Engineer: The binder here is a nanobody, and its target is a serine aminopeptidase of the S33 family from Gracilibacillus. The surface it covers is a largely greasy helix flanked by loops and strand ends. Both chains are numbered sequentially from their first residue.
Target sequence: MKEIKIKSSVTLAGTLTMPEQDDQHIAIVMIPGSGKVDRDGNADKKGMDFNIYQELSDFLVSLGYTTLRYDKRGVGKSDGDHLRTGLHDGIEDVQAAIQYIKNDLPVIDKVLLLGHSEGTMIATAVATQVDVGGVILLAGGGETLEEGTKRQREKCPNVT
Starting nanobody: QVQLQESGGGLVQAGGSLRLSCAASGNIFRIIYMGWYRQAPGKERELVAGILSGGLIHYADSVKGRFTISRDNAKNTVYLQMNSLKPEDTAVYYCAVIVELRDDPGGLYRYWGQGTQVTVSS

A model of the two together, with the target as the first chain:
Amino acid sequence: MKEIKIKSSVTLAGTLTMPEQDDQHIAIVMIPGSGKVDRDGNADKKGMDFNIYQELSDFLVSLGYTTLRYDKRGVGKSDGDHLRTGLHDGIEDVQAAIQYIKNDLPVIDKVLLLGHSEGTMIATAVATQVDVGGVILLAGGGETLEEGTKRQREKCPNVT
Amino acid sequence: QVQLQESGGGLVQAGGSLRLSCAASGNIFRIIYMGWYRQAPGKERELVAGILSGGLIHYADSVKGRFTISRDNAKNTVYLQMNSLKPEDTAVYYCAVIVELRDDPGGLYRYWGQGTQVTVSS
Repeated sequence: MKEIKIKSSVTLAGTLTMPEQDDQHIAIVMIPGSGKVDRDGNADKKGMDFNIYQELSDFLVSLGYTTLRYDKRGVGKSDGDHLRTGLHDGIEDVQAAIQYIKNDLPVIDKVLLLGHSEGTMIATAVATQVDVGGVILLAGGGETLEEGTKRQREKCPNVT
Repeated sequence: QVQLQESGGGLVQAGGSLRLSCAASGNIFRIIYMGWYRQAPGKERELVAGILSGGLIHYADSVKGRFTISRDNAKNTVYLQMNSLKPEDTAVYYCAVIVELRDDPGGLYRYWGQGTQVTVSS
């Protein structure tokens, strides 16, 4: 587990966690959900630190993935103003996290995005703009509406 | 709040099989993760198997090939099929879930079951 700084339009604070033996060379950027929630999944609420994103990270690391978690702008140890942070800023920050991995972890040859809640929208939007190996959606998971019967395939949905 | 009910534990001879079940009920919007953990006397609780809503499954090395985790989303239930049981599998088995609650969208919460005893005799 290593504390890191990610250079975006502001400096983001994060945690990089690597498996003891990395046979897969895959990193997962974990994108936090809505609200003032830090890299561990804890809100600014007294008495309720469950460390859920840390636990999910530990699970993913046990599968042989490297994980990168970060505090959103104006949350935890990250710079910026949470109240002035929009969806575009979240997309920019994930792109900065991907760039961090490419620059500082050259052994990694595939990056996945894992999104929860609002993070699912950000993950999907980033995946349309940057070549990533895949997306894991916790809140939008395999809904039955995988409607393989999508009829307007020719339409390009605006995913921002 | 969420409640977890484990069942299916008991006493079994080495080489035998057991199937654990854990049903989650309560104020659940969506289950993100379900896992089985175990704690033998004098040892730390350890992950046995886990399943993430995205389909990723992990097994501890000590149970790989012998245990199978599965879930039934319609029943909010996770199962652990334990085959070829060994005396060292003796422990209290706990299920855990990570959920979204209906009245706190975007929040994630972990709940533990009360545990079920598994005893494997030689």
What does that surface offer a binder?

Analyst: The target's helix presents I52, L56, F59, L60 and L63, with E55 adding a negative charge and S62 a polar spot. Beside it lie M48 and F50 on a loop, then H116, and then I136, L137 and L138. Everything said here about structure or binding is computed: each effect comes from comparing the interface scores a structure prediction model gives, and nothing has been measured. The starting nanobody isn't placed on the target with any confidence, so its own contacts can't be described.

Engineer: The first step makes two swaps in CDR3, I98->M + G107->L. Would one anticipate that this variant binds less well than the parent sequence?

Analyst: No, better binding is predicted, and both swaps are carried forward. A confident placement now appears. The binder's M98 lies against the target's I52, E55 and L56, while its L107 meets V37. Both new side chains plausibly help by adding nonpolar contact, since glycine had no side chain to offer at 107. The swaps came together, so neither can claim the gain alone.

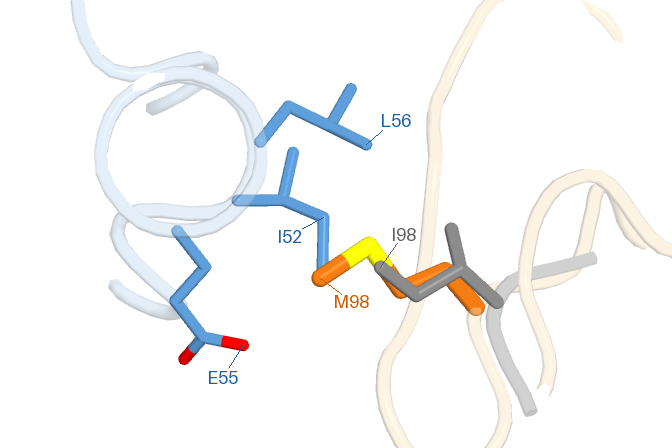
Close-up of I98->M in the binder, with the old side chain gray, the new one orange, and target residues I52, E55 and L56 blue. These views use one predicted model apiece and draw its polar contacts as dashes; only those that persist from model to model count as bonds in the text.

Engineer: Next, L52->I in CDR2 + Y109->F in CDR3. Is this variant predicted to bind less or more avidly than the parent sequence?

Analyst: Far less avidly, by prediction, so the parent sequence stays. In the parent, the binder's L52 sits against the target's F59 and L138, and its Y109 covers M48 and F50. With both swaps, the model no longer places the binder confidently. The changes are small: leucine becomes its isomer, and tyrosine loses only its hydroxyl. The contacts don't show which one does the damage.

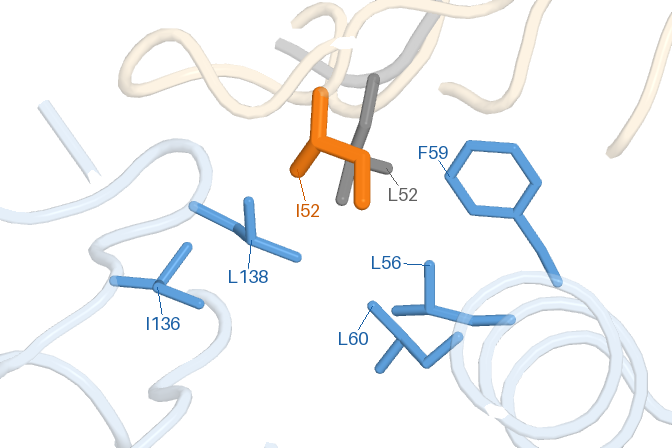
Close-up of L52->I in the binder, with target residues L56, F59, L60, I136 and L138.

Engineer: I57->S, also in CDR2. In which direction does it push predicted binding?

Analyst: Sharply downward, according to the model, and the swap is dropped. I57 makes only light contact with the target's F59 and L63, and with serine the confident placement is gone. A small polar side chain is probably a poor substitute for a greasy one beside phenylalanine and leucine. Still, such slight contact doesn't fully explain so large a loss.

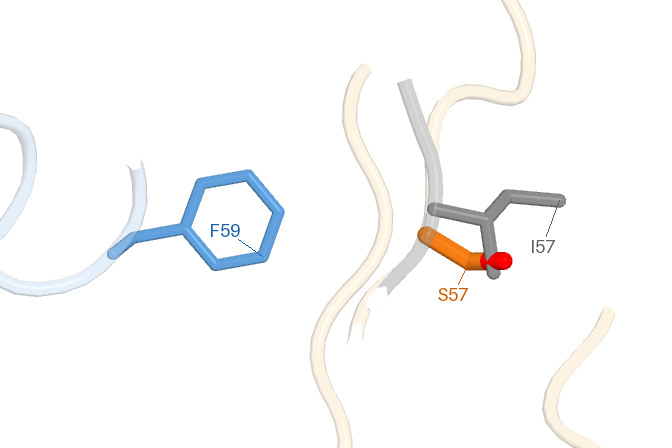
Close-up of I57->S in the binder, with target residue F59.

Engineer: Back to position 52, this time alone: L52->P. Does it improve predicted affinity for the target?

Analyst: No, predicted affinity drops a long way, and the parent sequence is unchanged. L52 again gives up its place against the target's F59 and L138, and no confident placement replaces it. Proline is smaller and more rigid than leucine, so it likely fills that greasy spot less well. This shows that proline fares badly here by itself, but it doesn't settle whether isoleucine was at fault earlier.

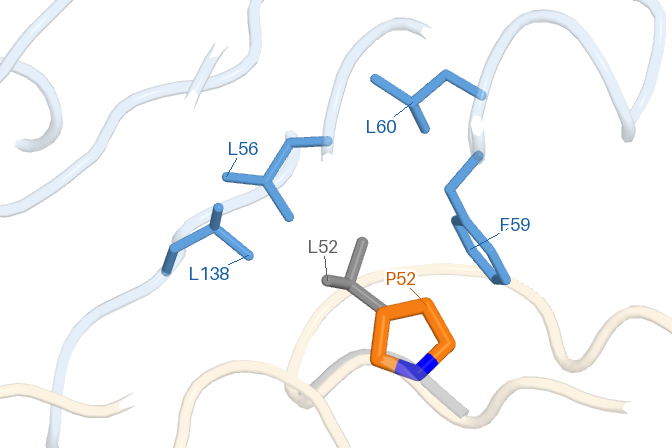
Close-up of L52->P, the variant laid onto the earlier design's pose, with target residues L56, F59, L60 and L138.

Engineer: True or false: compared with the parent sequence, G54->H in CDR2 changes predicted binding very little.

Analyst: False; binding is expected to deteriorate, plainly though not as severely as in the last few steps. The swap is not kept. G54 has no steady contact with the target, so no lost contact accounts for the result. One inference is that histidine's bulky ring is hard to accommodate where glycine had no side chain. The variant has no confident placement that could confirm it.

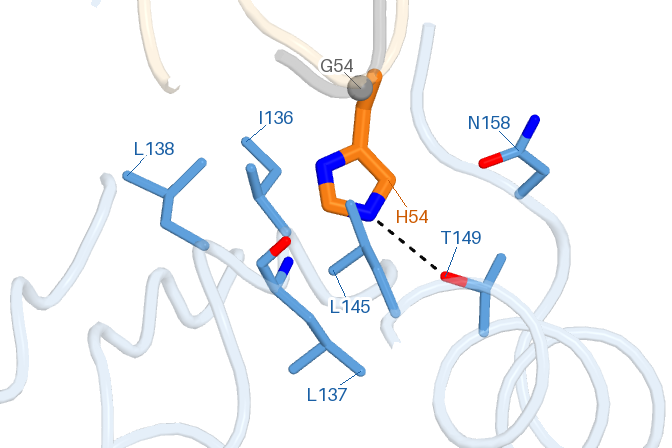
Close-up of G54->H in the binder, with target residues I136, L137, L138, L145, T149 and N158.

Engineer: So if I introduce Y109->V in CDR3, does predicted binding go down?

Analyst: Yes, it drops heavily in the predictions, and Y109 stays. The binder's tyrosine covers the target's M48 and F50, and the valine variant has no confident placement. Valine is nonpolar too, but it is much smaller and has no aromatic ring, so it probably covers less of that pair. Here the swap stands alone, so the loss belongs to it.

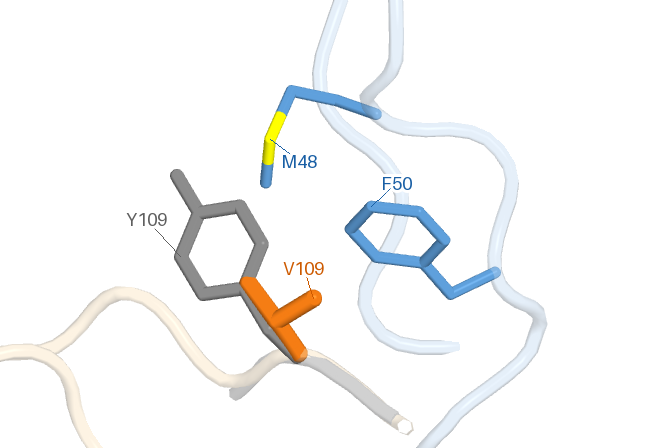
Close-up of Y109->V, the variant laid onto the earlier design's pose, with target residues M48 and F50.

Engineer: L52->V + Y109->V, one in CDR2 and one in CDR3. Would one anticipate that this variant binds less well than the parent sequence?

Analyst: Yes, much less well, by prediction, and neither swap is adopted. The binder's contacts with F59 and L138 through L52, and with M48 and F50 through Y109, are both put at risk, and the confident placement disappears. Y109->V is already enough to cause a large predicted loss, so this step says little about valine at 52. Both replacements are smaller than the originals, which may leave the target's greasy surface less well covered.

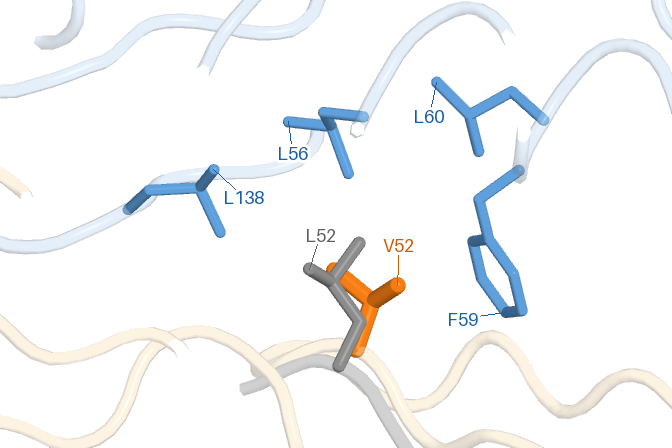
Close-up of L52->V in the binder, with target residues L56, F59, L60 and L138.

Engineer: H58->Q, at the end of CDR2. Is this variant predicted to bind less or more avidly than the parent sequence?

Analyst: More avidly, the model predicts, and Q58 joins the parent sequence. H58 rested against the target's F59, S62 and L63. Q58 keeps the contact with F59 and gains a hydrogen bond to S62, a sensible match of polar partners. Elsewhere, the binder's L56 now meets F59 and R110 meets F50, while E100 loses a hydrogen bond to H116 and L107 lets go of V37. The predicted gain therefore reflects a trade across the interface, not just one new bond.

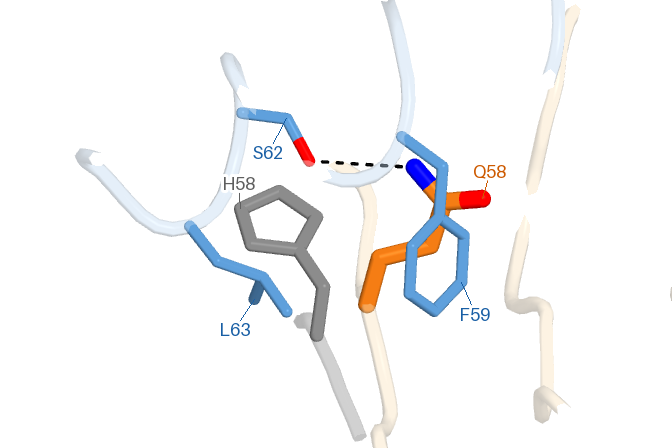
Close-up of H58->Q in the binder, with target residues F59, S62 and L63.

Engineer: I32->L in CDR1 + G106->R in CDR3. In which direction do they push predicted binding?

Analyst: Steeply downward, as computed, so neither is carried forward. The binder's I32 sits on the target's L138, and G106 lightly touches H116 and S117. The variant has no confident placement. Arginine is large and charged where glycine was tiny, so crowding at 106 is a reasonable suspicion. But the swaps were made together, and the contacts can't clear I32->L.

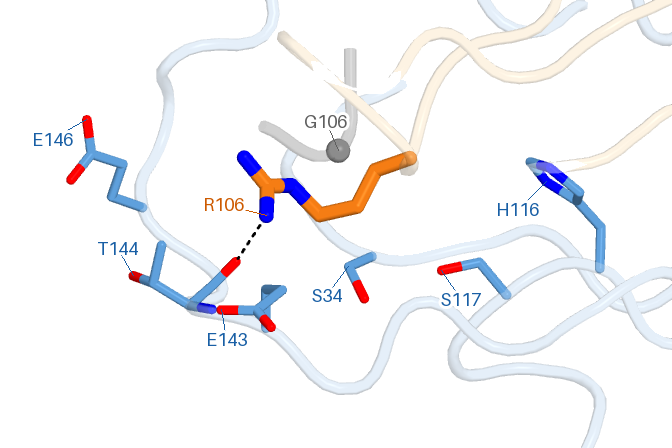
Close-up of G106->R in the binder, with target residues S34, H116, S117, E143, T144 and E146.

Engineer: L56->G in CDR2. Does that improve predicted affinity for the target?

Analyst: No, predicted affinity falls dramatically, and L56 is retained. This binder leucine lies against the target's F59 and L63. Glycine has no side chain with which to cover them, the likely reason the model loses its confident placement.

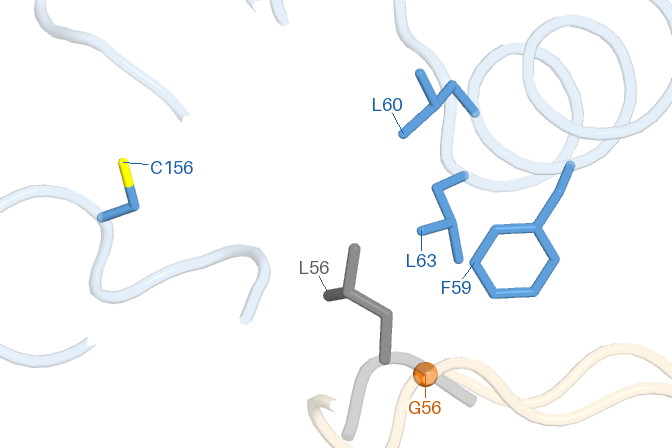
Close-up of L56->G in the binder, with target residues F59, L60, L63 and C156.

Engineer: True or false: G50->L, at the start of CDR2, changes predicted binding to the target very little.

Analyst: False; binding is predicted to deteriorate greatly, and the parent sequence keeps its glycine. G50 only grazes the target's F59. Leucine might look attractive beside a phenylalanine, yet no confident placement survives. The likeliest reading is that there is too little room for the added bulk.

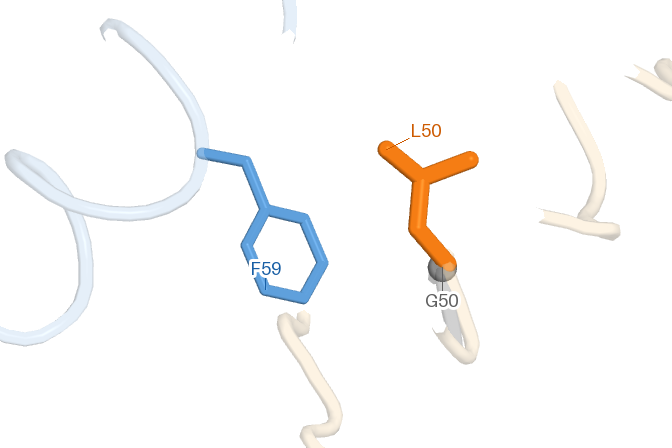
Close-up of G50->L, the variant laid onto the earlier design's pose, with target residue F59.

Engineer: So if I introduce R110->Y in CDR3, does predicted binding go down?

Analyst: Yes, a large drop is predicted, and the swap is rejected. The binder's R110 does two jobs: it lies against the target's F50 and forms a salt bridge with E55. Tyrosine could still offer an aromatic surface to F50, but it has no positive charge to pair with E55. That missing charge is the probable weakness, and the confident placement is lost.

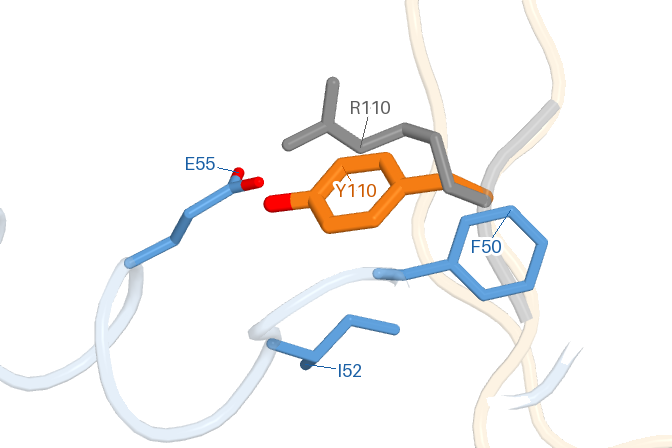
Close-up of R110->Y, the variant laid onto the earlier design's pose, with target residues F50, I52 and E55.

Engineer: The same position again, with R110->L. Would one anticipate that this variant binds less well than the parent sequence?

Analyst: Yes, far less well, the model predicts, and R110 remains. Leucine could keep some greasy contact with the target's F50, but it too is uncharged and can't form the salt bridge with E55. Once more there is no confident placement, which fits the same inference about charge.

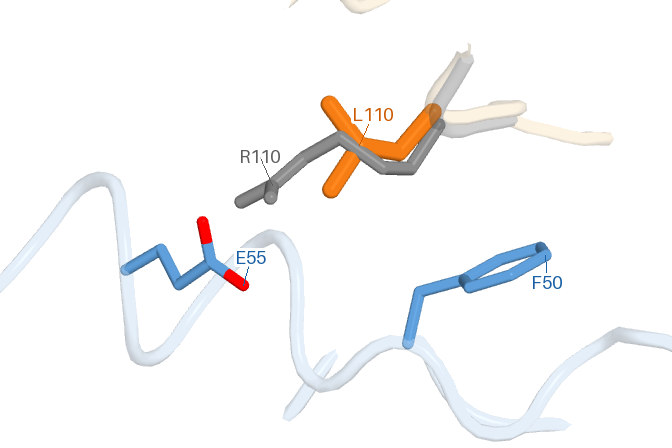
Close-up of R110->L, the variant laid onto the earlier design's pose, with target residues F50 and E55.

Engineer: G54->S, returning to that CDR2 glycine. Is this variant predicted to bind less or more avidly than the parent sequence?

Analyst: More avidly, by prediction, and S54 is carried forward. G54 brushed the target's G142, E143 and T144; S54 instead lightly touches I136, L137 and L138. The binder's E100 also regains its hydrogen bond to H116. Serine is small, which may be why it is tolerated where histidine was not. Its own contacts are too faint to explain the predicted gain fully.

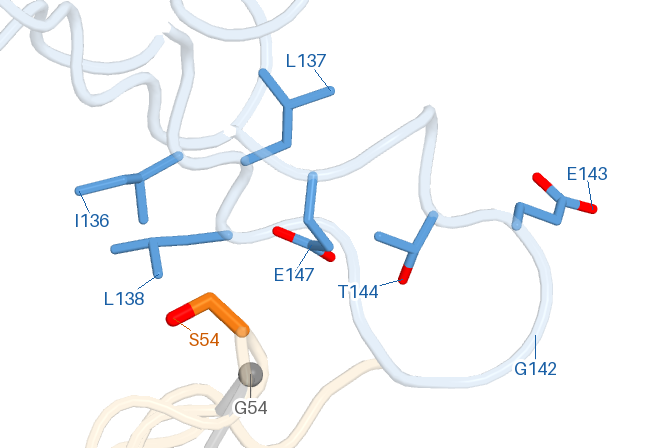
Close-up of G54->S in the binder, with target residues I136, L137, L138, G142, E143, T144 and E147.

Engineer: D103->G in CDR3. In which direction does it push predicted binding?

Analyst: Far downward, the model suggests, so D103 stays. Neither the aspartate nor the glycine has steady contact with the target. What changes is nearby: the binder's L107 leaves M48, and R110 leaves F50. The effect therefore seems indirect, and the contacts don't reveal how the swap causes it.

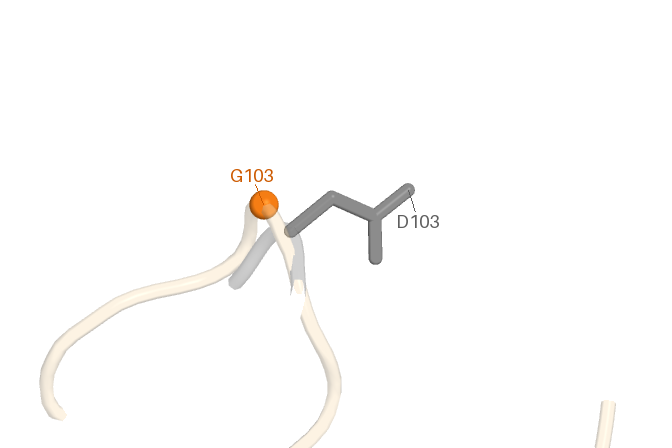
Close-up of D103->G in the binder, with no target residue close enough to be drawn.

Engineer: Which sequence stands as the overall best, and how does it compare with the start?

Analyst: It is the parent sequence after G54->S, which combines I98->M, G107->L, H58->Q and G54->S. It is predicted to bind far better than the start, with moderate confidence in its interface.
Final nanobody: QVQLQESGGGLVQAGGSLRLSCAASGNIFRIIYMGWYRQAPGKERELVAGILSSGLIQYADSVKGRFTISRDNAKNTVYLQMNSLKPEDTAVYYCAVMVELRDDPGLLYRYWGQGTQVTVSS

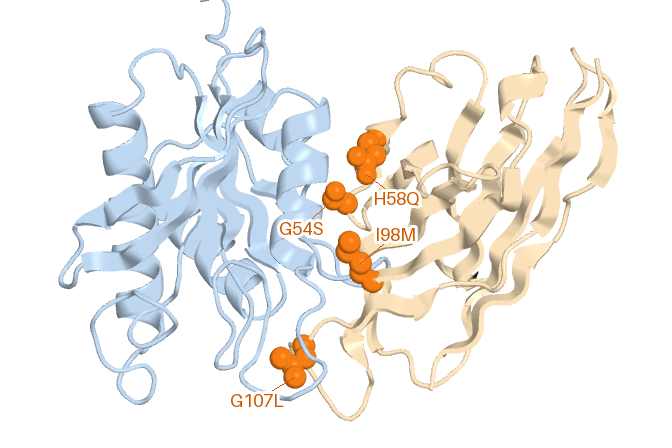
The whole final complex, with the target pale blue, the binder pale orange, and the side chains that differ from the start shown as orange spheres.

Engineer: What, then, does this target want from a binder?

Analyst: The predictions favor greasy side chains over the target's helix: L52 and L56 against F59, and M98 against I52 and L56. Position 56 needs more than glycine, and 52 does poorly with proline; isoleucine and valine there were tried only alongside changes at 109. Y109 should keep its aromatic bulk over M48, since valine does badly alone, while phenylalanine's part remains unresolved. R110 should keep its positive charge for E55, as both uncharged replacements lose heavily. Q58 suits S62 and F59, and E100 pairs with H116. R30 and D104 also bond to the target, with the backbone of A139 and with K45, though neither was varied. The predictions advise against bulk at 50 and histidine at 54, where serine is favored, and against losing I57 or D103, even though their direct contacts are slight or absent. Arginine at 106 is suspect, but it was tested only together with I32->L.